The target is a CARDB domain-containing protein from Pseudomonadota, and the sequence may represent just one domain of it.

Target sequence: MASGRLGTAAPPADTDTTVYTVPADTVATLNVAVVNRGDDAATVRVAVTPDAAPADADWIEYDVVIPAGGGVLERSGIVAGPGERVIVRDDAGTCTYRIHGFEGSA

The binder is a nanobody, numbered sequentially rather than by an antibody convention.

Starting sequence: QVQLVQSGGGLVQAGGSLRLSCAASVRGFSIVNLGWYRQAPGKQRELVADITSDGRTNYADSGKGRFTISRDNAKNTVYLQMNRLKPEDTAVYYCHALARGGIFETAWGQGTQVTVSS

The predicted pose of the binder on its target:
């Protein structure tokens, strides 16, 4: 059982990337913090899904514009069950994603 | 830190086969997900397949039925067997890992060119 910082990533541009997978027998309560480190605005996607490729219903943020120069996004209260993934993407490839929260018994 | 070293790839005629390998060099990490992405010229990097530590596989539609992902957990190595290759499979293939030390971290391999000639 873990709490606090659970994961970080800075994926390549336009690439759906798995950055967190809920462990077996675990329910996770998550926050996703995103910052745009780049000089241009970025569009951000976040999905929670059991699959490597999100279905349309799995997206919780879809092409949300985050301004250049340290623009931020945070989504909290994400509850995910065993084997579910957090998948992220930004068109610019300039965003940092931090996953934090806690993992408890399922 | 997780480092990924890829091998395999190269030039092959349409209808042929290739096997890609990716070895993870880890100290203090559990490798949770291993997978393969590809990027053709002028296109976005896209998932091809991934596999969890307990063996659950996912495949993108483009290679489903032709590609098989597998892993050797003792060696922290993932393989992609690509059969019945087509020219549209031409791309740089990247290994990707989601690893957990204290937190989850991602890593990418250096890339391996696969070229399928007609």
């Amino acid at each position: 059982m873990a709490s606090g910082r659970l994961g970080t990533a800075a994926p390549p541009a336009d690439t759906d990337t798995t950055v967190y997978t809920v462990p077996a027998d675990t329910v996770a309560t998550l926050n996703v913090a995103v910052v745009n480190r780049g000089d241009d605005a970025a569009t951000v996607r976040v999905a929670v899904t059991p699959d490597a490729a999100p279905a349309d219903a799995d997206w919780i943020e879809y092409d949300v514009v985050i301004p250049a120069g340290g623009g931020v996004l945070e989504r909290s209260g994400i509850v995910a069950g065993p084997g579910e993934r957090v998948i992220v993407r930004d068109d610019a490839g300039t965003c940092t994603y931090r996953i934090h929260g806690f993992e408890g018994s399922a | 830190q997780v480092q990924l070293v890829q091998s395999g790839g190269g030039l092959v005629q349409a209808g042929g086969s290739l096997r890609l390998s990716c070895a993870a060099s880890v100290r203090g990490f559990s490798i949770v997900n291993l997978g393969w992405y590809r990027q053709a010229p002028g296109k976005q990097r896209e998932l091809v397949a991934d596999i969890t530590s307990d063996g659950r596989t996912n495949y993108a539609d483009s290679g489903k039925g032709r590609f098989t992902i597998s892993r050797d957990n003792a060696k922290n190595t993932v393989y992609l067997q690509m059969n019945r290759l087509k020219p549209e499979d031409t791309a740089v293939y990247y290994c990707h890992a989601l690893a957990r030390g204290g937190i989850f971290e991602t890593a990418w391999g250096q890339g391996t060119q696969v070229t399928v000639s007609s």

The site spans target strands bearing Arg5 to Ala9, Thr17 to Thr21, Arg85, Arg89 and Glu103, together with loop residues including Pro12, Thr15 and Ala52. All structures here are modelled, so every effect on binding is a prediction. Each mutant is made from, and compared with, the template, meaning the best design so far. Substitutions are always in the nanobody, and the residues they contact belong to the target.

## Mutant 1

Leucine 98, which lies in CDR3 against Val19 and Tyr20, is changed to asparagine. The modelled interface deteriorates. No reliable pose emerges, but a polar amide is probably a poor partner for these hydrophobic neighbours.

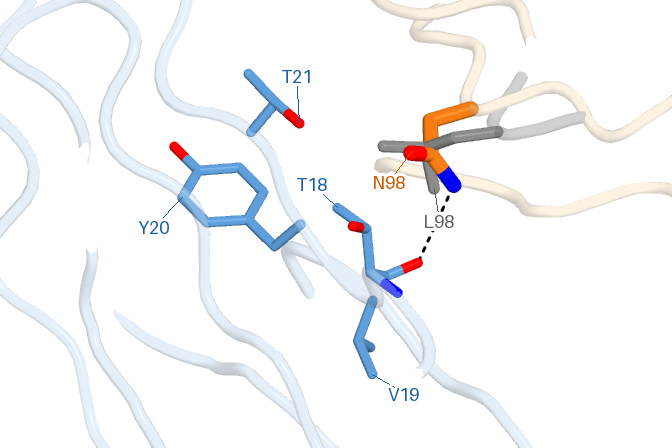
Leucine 98 to asparagine near Val19 and Tyr20, with the old side chain gray, the new one orange and target residues blue. In every panel, a dashed line is a polar contact in that particular model; some don't hold up in repeat predictions, and the text doesn't count them.

## Mutant 2

Two CDR3 substitutions come together: phenylalanine 104 to glutamine and threonine 106 to asparagine. The phenylalanine forms backbone hydrogen bonds with Leu6 and Thr8 and rests on Tyr20 and Thr21, while the threonine touches Val19. The pair is predicted to boost binding and enters the template.

Gln104 keeps the backbone pairing and Tyr20 contact, adding a hydrogen bond to the Thr21 backbone. Asn106 only grazes the target. The added bond may help, but neither substitution can be credited alone.

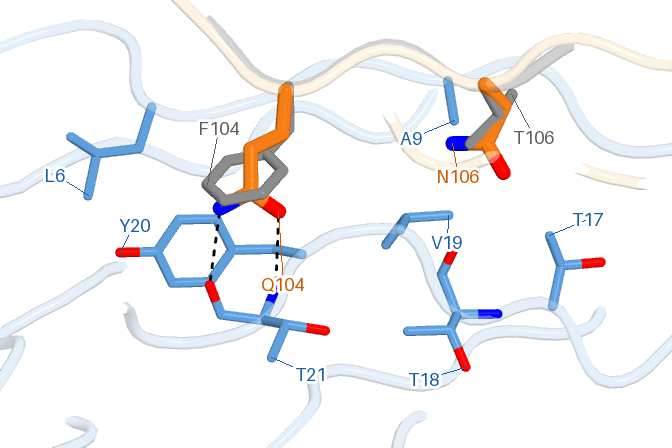
Phenylalanine 104 to glutamine and threonine 106 to asparagine, with Leu6, Val19, Tyr20 and Thr21.

## Mutant 3

Glutamate 105 to proline alters a CDR3 residue that just brushes Thr8. Predicted binding diminishes sharply, and the model finds no dependable pose. Proline lacks an amide hydrogen and restricts the backbone, so it may distort the pairing made by neighbouring residue 104.

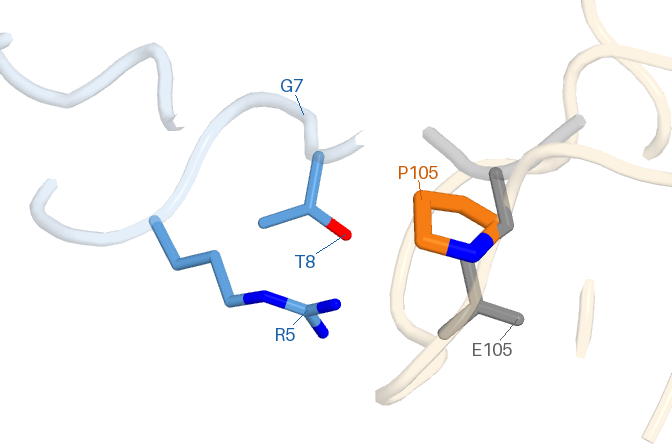
Glutamate 105 to proline, with Arg5, Gly7 and Thr8.

## Mutant 4

Isoleucine 103 to tyrosine replaces a CDR3 side chain lying on Arg5 and Leu6. The modelled interface improves greatly, and this mutant becomes the template. Tyrosine retains both contacts and reaches Thr8, suggesting that its broad ring covers more of the strand.

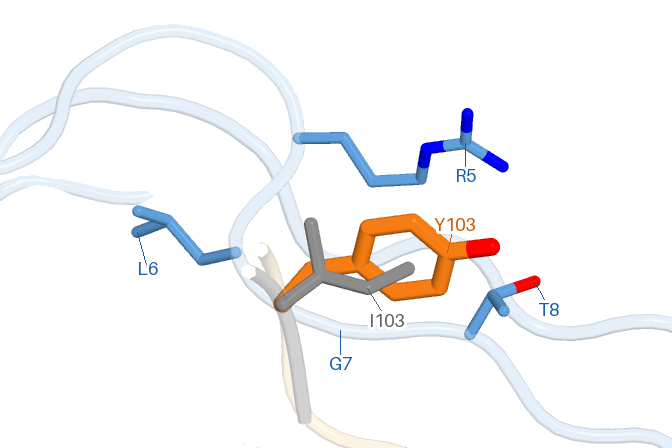
Isoleucine 103 to tyrosine, along Arg5, Leu6, Gly7 and Thr8.

## Mutant 5

Aspartate 50, the CDR2 salt-bridge partner of Arg85, is changed to glutamate. Predicted binding is essentially unchanged, so aspartate stays. Glutamate keeps the bridge and touches Ala52 while nearby contacts shift. With the charge preserved, the extra length seems tolerable.

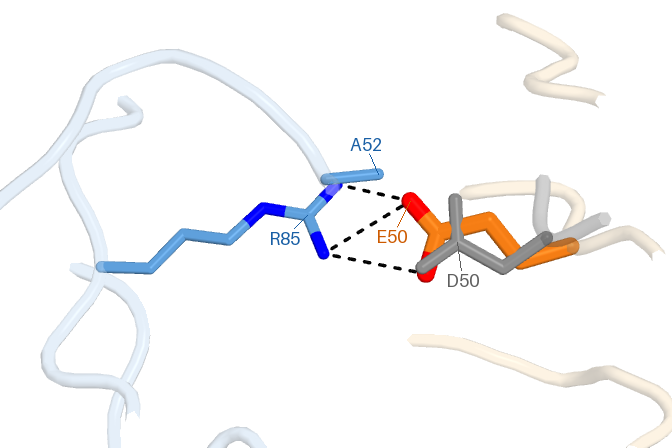
Aspartate 50 to glutamate, with Ala52 and Arg85.

## Mutant 6

Valine 32 to isoleucine enlarges a CDR1 residue resting on Thr21. The substitution is predicted to diminish binding. Isoleucine still meets Thr21, but the nanobody's Leu98 loses Val19, so the added bulk may displace neighbouring packing.

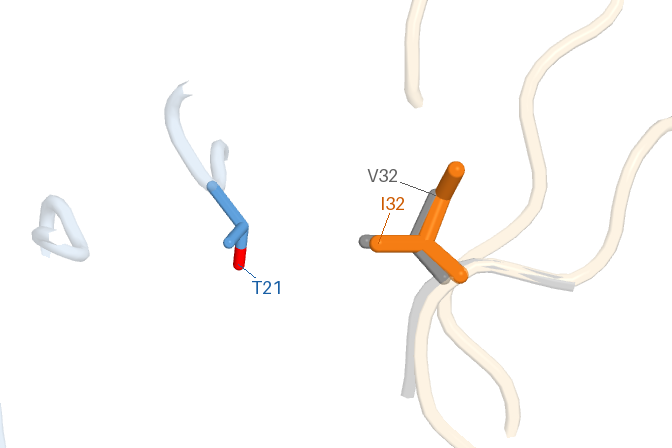
Valine 32 to isoleucine, beside Thr21.

## Mutant 7

In CDR2, asparagine 58 touches Ala52 and is changed to tyrosine. The modelled interface improves, and the template adopts the substitution. The ring spans Ala52 and Ala53, and the nanobody's Asp50 now meets Ala52 too. These small loop residues plausibly offer a good bed for an aromatic face.

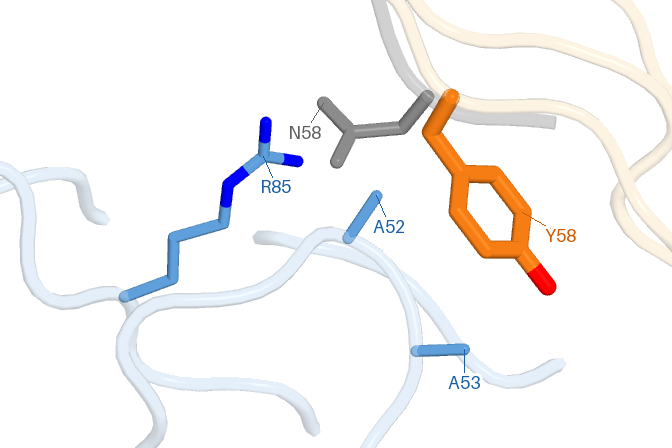
Asparagine 58 to tyrosine, with Ala52, Ala53 and Arg85.

## Mutant 8

Glutamine 104 to serine shortens the residue that pairs with Leu6 and Thr8 and reaches Tyr20 and Thr21. The modelled interface holds about level, and glutamine is retained. Serine gives up Tyr20 and Thr21 but preserves the backbone bonds, which therefore appear to matter more than the side chain.

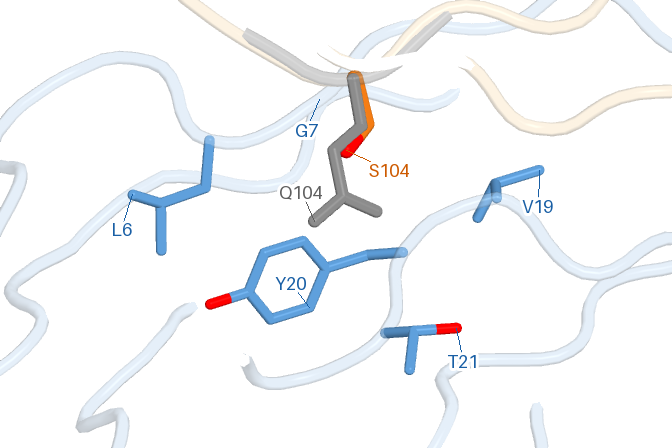
Glutamine 104 to serine, with Leu6, Tyr20 and Thr21.

## Mutant 9

Aspartate 50, now touching Ala52 as well as bridging to Arg85, is changed to tyrosine. This is predicted to diminish binding severely. Tyrosine lies against Arg85 and hydrogen-bonds to it, but a bulky neutral group apparently cannot replace the charge that aspartate and glutamate supply.

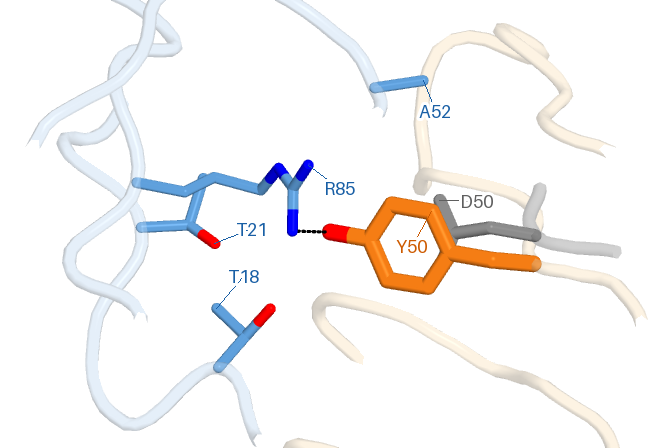
Aspartate 50 to tyrosine, with Ala52 and Arg85.

## Mutant 10

Histidine 96 to isoleucine affects a CDR3 residue in faint contact with Thr17 and Thr18. The modelled interface deteriorates markedly. Isoleucine makes no lasting contact, and elsewhere the nanobody loses packing on Thr21 and Ala53 while gaining contacts with Asp51 and Gly83. The binder may have shifted, though local contacts do not explain why.

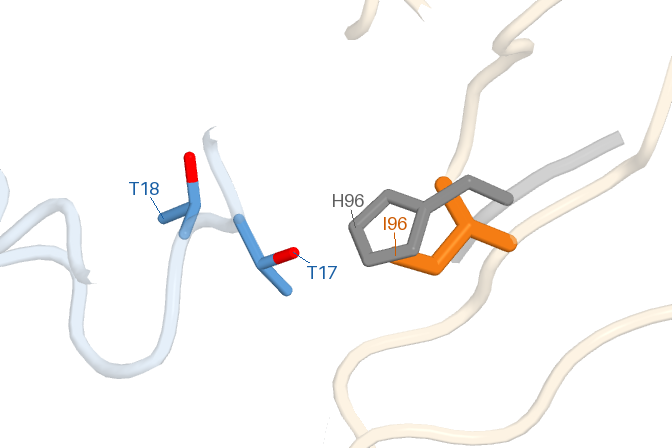
Histidine 96 to isoleucine, near Thr17 and Thr18.

## Mutant 11

Tyrosine 58 to serine removes the ring covering Ala52 and Ala53. Predicted binding diminishes. Serine keeps Ala52 and hydrogen-bonds to Arg85, yet loses Ala53. As with asparagine, a small polar residue seems to cover too little of this loop.

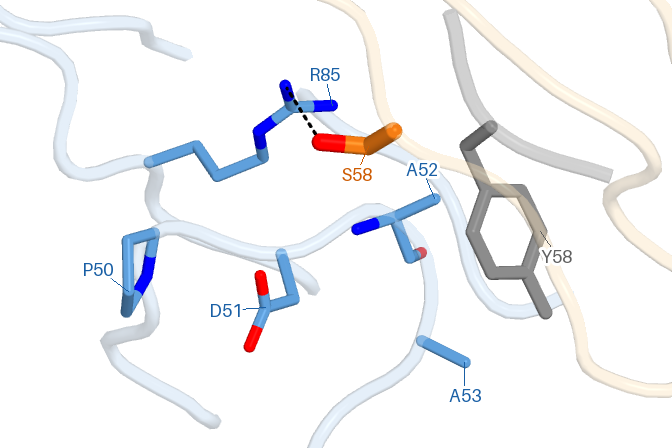
Tyrosine 58 to serine, with Ala52, Ala53 and Arg85.

## Mutant 12

Aspartate 50 to tyrosine is combined with asparagine 106 to aspartate. The former residue engages Ala52 and Arg85, and the latter skims Thr8, Ala9 and Thr17 to Val19. The modelled interface deteriorates steeply.

Tyr50 again trades the salt bridge for a hydrogen bond and packing, while Asp106 remains peripheral. Tyr50 alone causes a large decline, so it probably accounts for this one, leaving the effect of Asp106 uncertain.

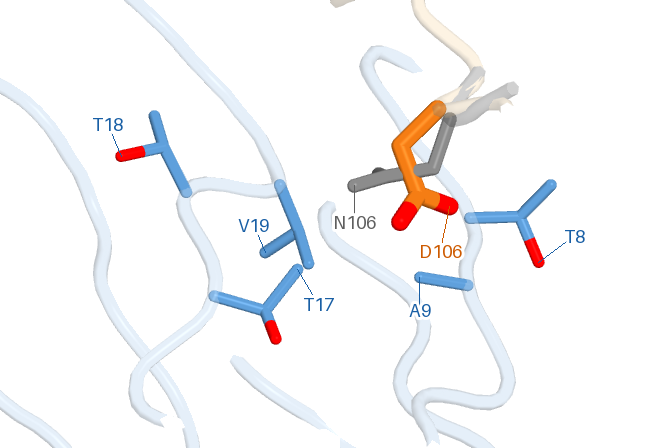
Asparagine 106 to aspartate, with Thr8, Ala9, Thr17 and Thr18.

## Mutant 13

Asparagine 33 to isoleucine in CDR1 accompanies glycine 102 to serine in CDR3. The asparagine hydrogen-bonds to Thr21, and the glycine lightly touches Arg5. Little changes in predicted binding, and neither is kept. Ile33 lies against Thr18 and Arg85, perhaps offsetting the lost bond, while Ser102 still only brushes Arg5.

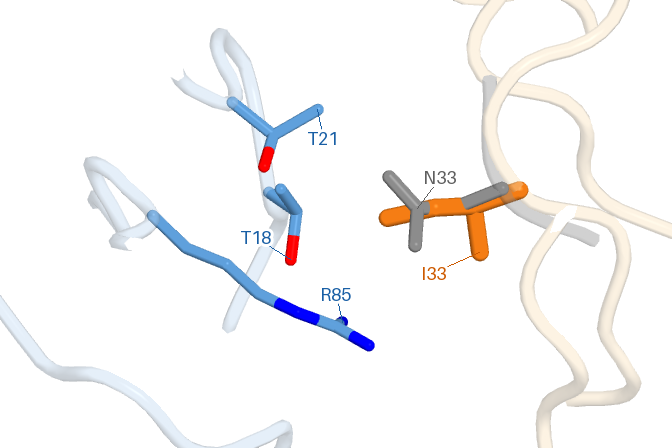
Asparagine 33 to isoleucine, with Thr18, Thr21 and Arg85.

## Mutant 14

Aspartate 50 to glutamate is paired with histidine 96 to serine, altering the partner of Ala52 and Arg85 and a marginal neighbour of Thr17 and Thr18. The modelled interface is comparable, and the template stands.

Glu50 maintains the salt bridge, and Ser96 has no persistent contact. Since isoleucine also lacks contact there, its penalty may reflect its branched, hydrophobic side chain rather than the loss of histidine.

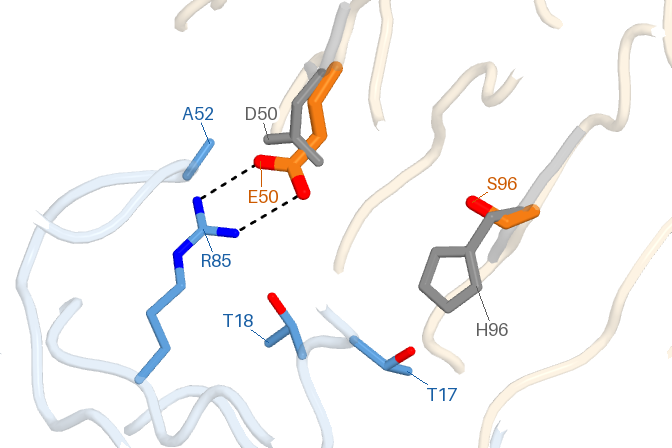
Aspartate 50 to glutamate and histidine 96 to serine, with Thr17, Thr18, Ala52 and Arg85.

## Mutant 15

Valine 32, on Thr21, is changed to methionine. A large drop in binding is predicted. Methionine finds no stable contact, and the salt bridge from the nanobody's Arg100 to the target's Glu103 disappears. Together with isoleucine, this suggests little room for anything larger than valine.

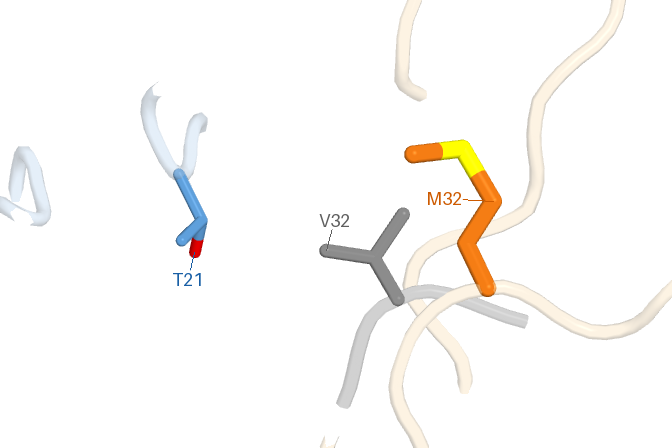
Valine 32 to methionine, near Thr21.

## Mutant 16

Leucine 98 to histidine changes the side chain covering Val19 and Tyr20. The modelled interface deteriorates substantially. Histidine meets Thr18 and Tyr20 but leaves Val19, and the nanobody's Asn33 loses its bond to Thr21. Like asparagine, it is probably too polar for this patch.

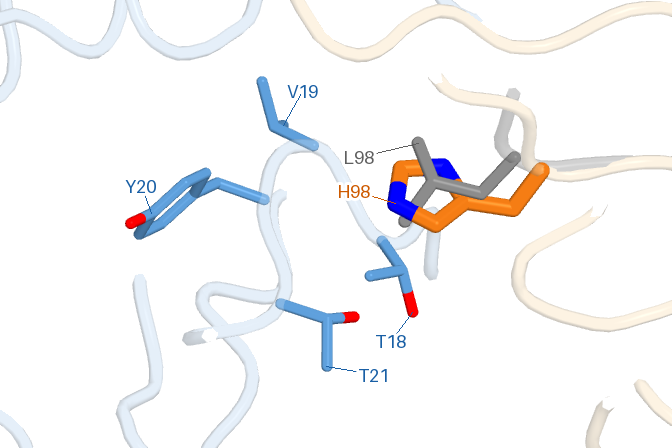
Leucine 98 to histidine, with Thr18, Val19, Tyr20 and Thr21.

## The resulting design

The best design is mutant 7, which carries Tyr58, Tyr103, Gln104 and Asn106. Its interface is modelled with confidence and is greatly improved over the start.

Final sequence: QVQLVQSGGGLVQAGGSLRLSCAASVRGFSIVNLGWYRQAPGKQRELVADITSDGRTYYADSGKGRFTISRDNAKNTVYLQMNRLKPEDTAVYYCHALARGGYQENAWGQGTQVTVSS

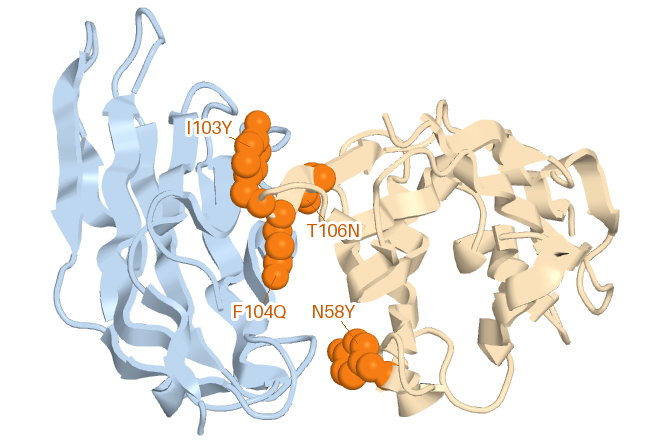
The final complex, with the target pale blue, the binder pale orange and side chains that differ from the start as orange spheres.

The predictions favor a binder whose CDR3 pairs with the backbone of the target's Leu6 and Thr8 through position 104, where the side chain can vary. They favor tyrosine at 103 along the target's Arg5 to Thr8, and another at 58 over Ala52 and Ala53. Position 50 calls for an acid facing Arg85, position 98 for hydrophobic leucine on Val19 and Tyr20, and position 32 for compact valine on Thr21. The binder's framework residues Tyr37, Gln44, Arg45, Leu47 and Trp108 also make contacts, as does Arg100, though none is varied here.

The substitutions to avoid, on these predictions, are proline at 105, polar residues at 98, larger residues at 32, tyrosine at 50, isoleucine at 96 and small polar residues at 58.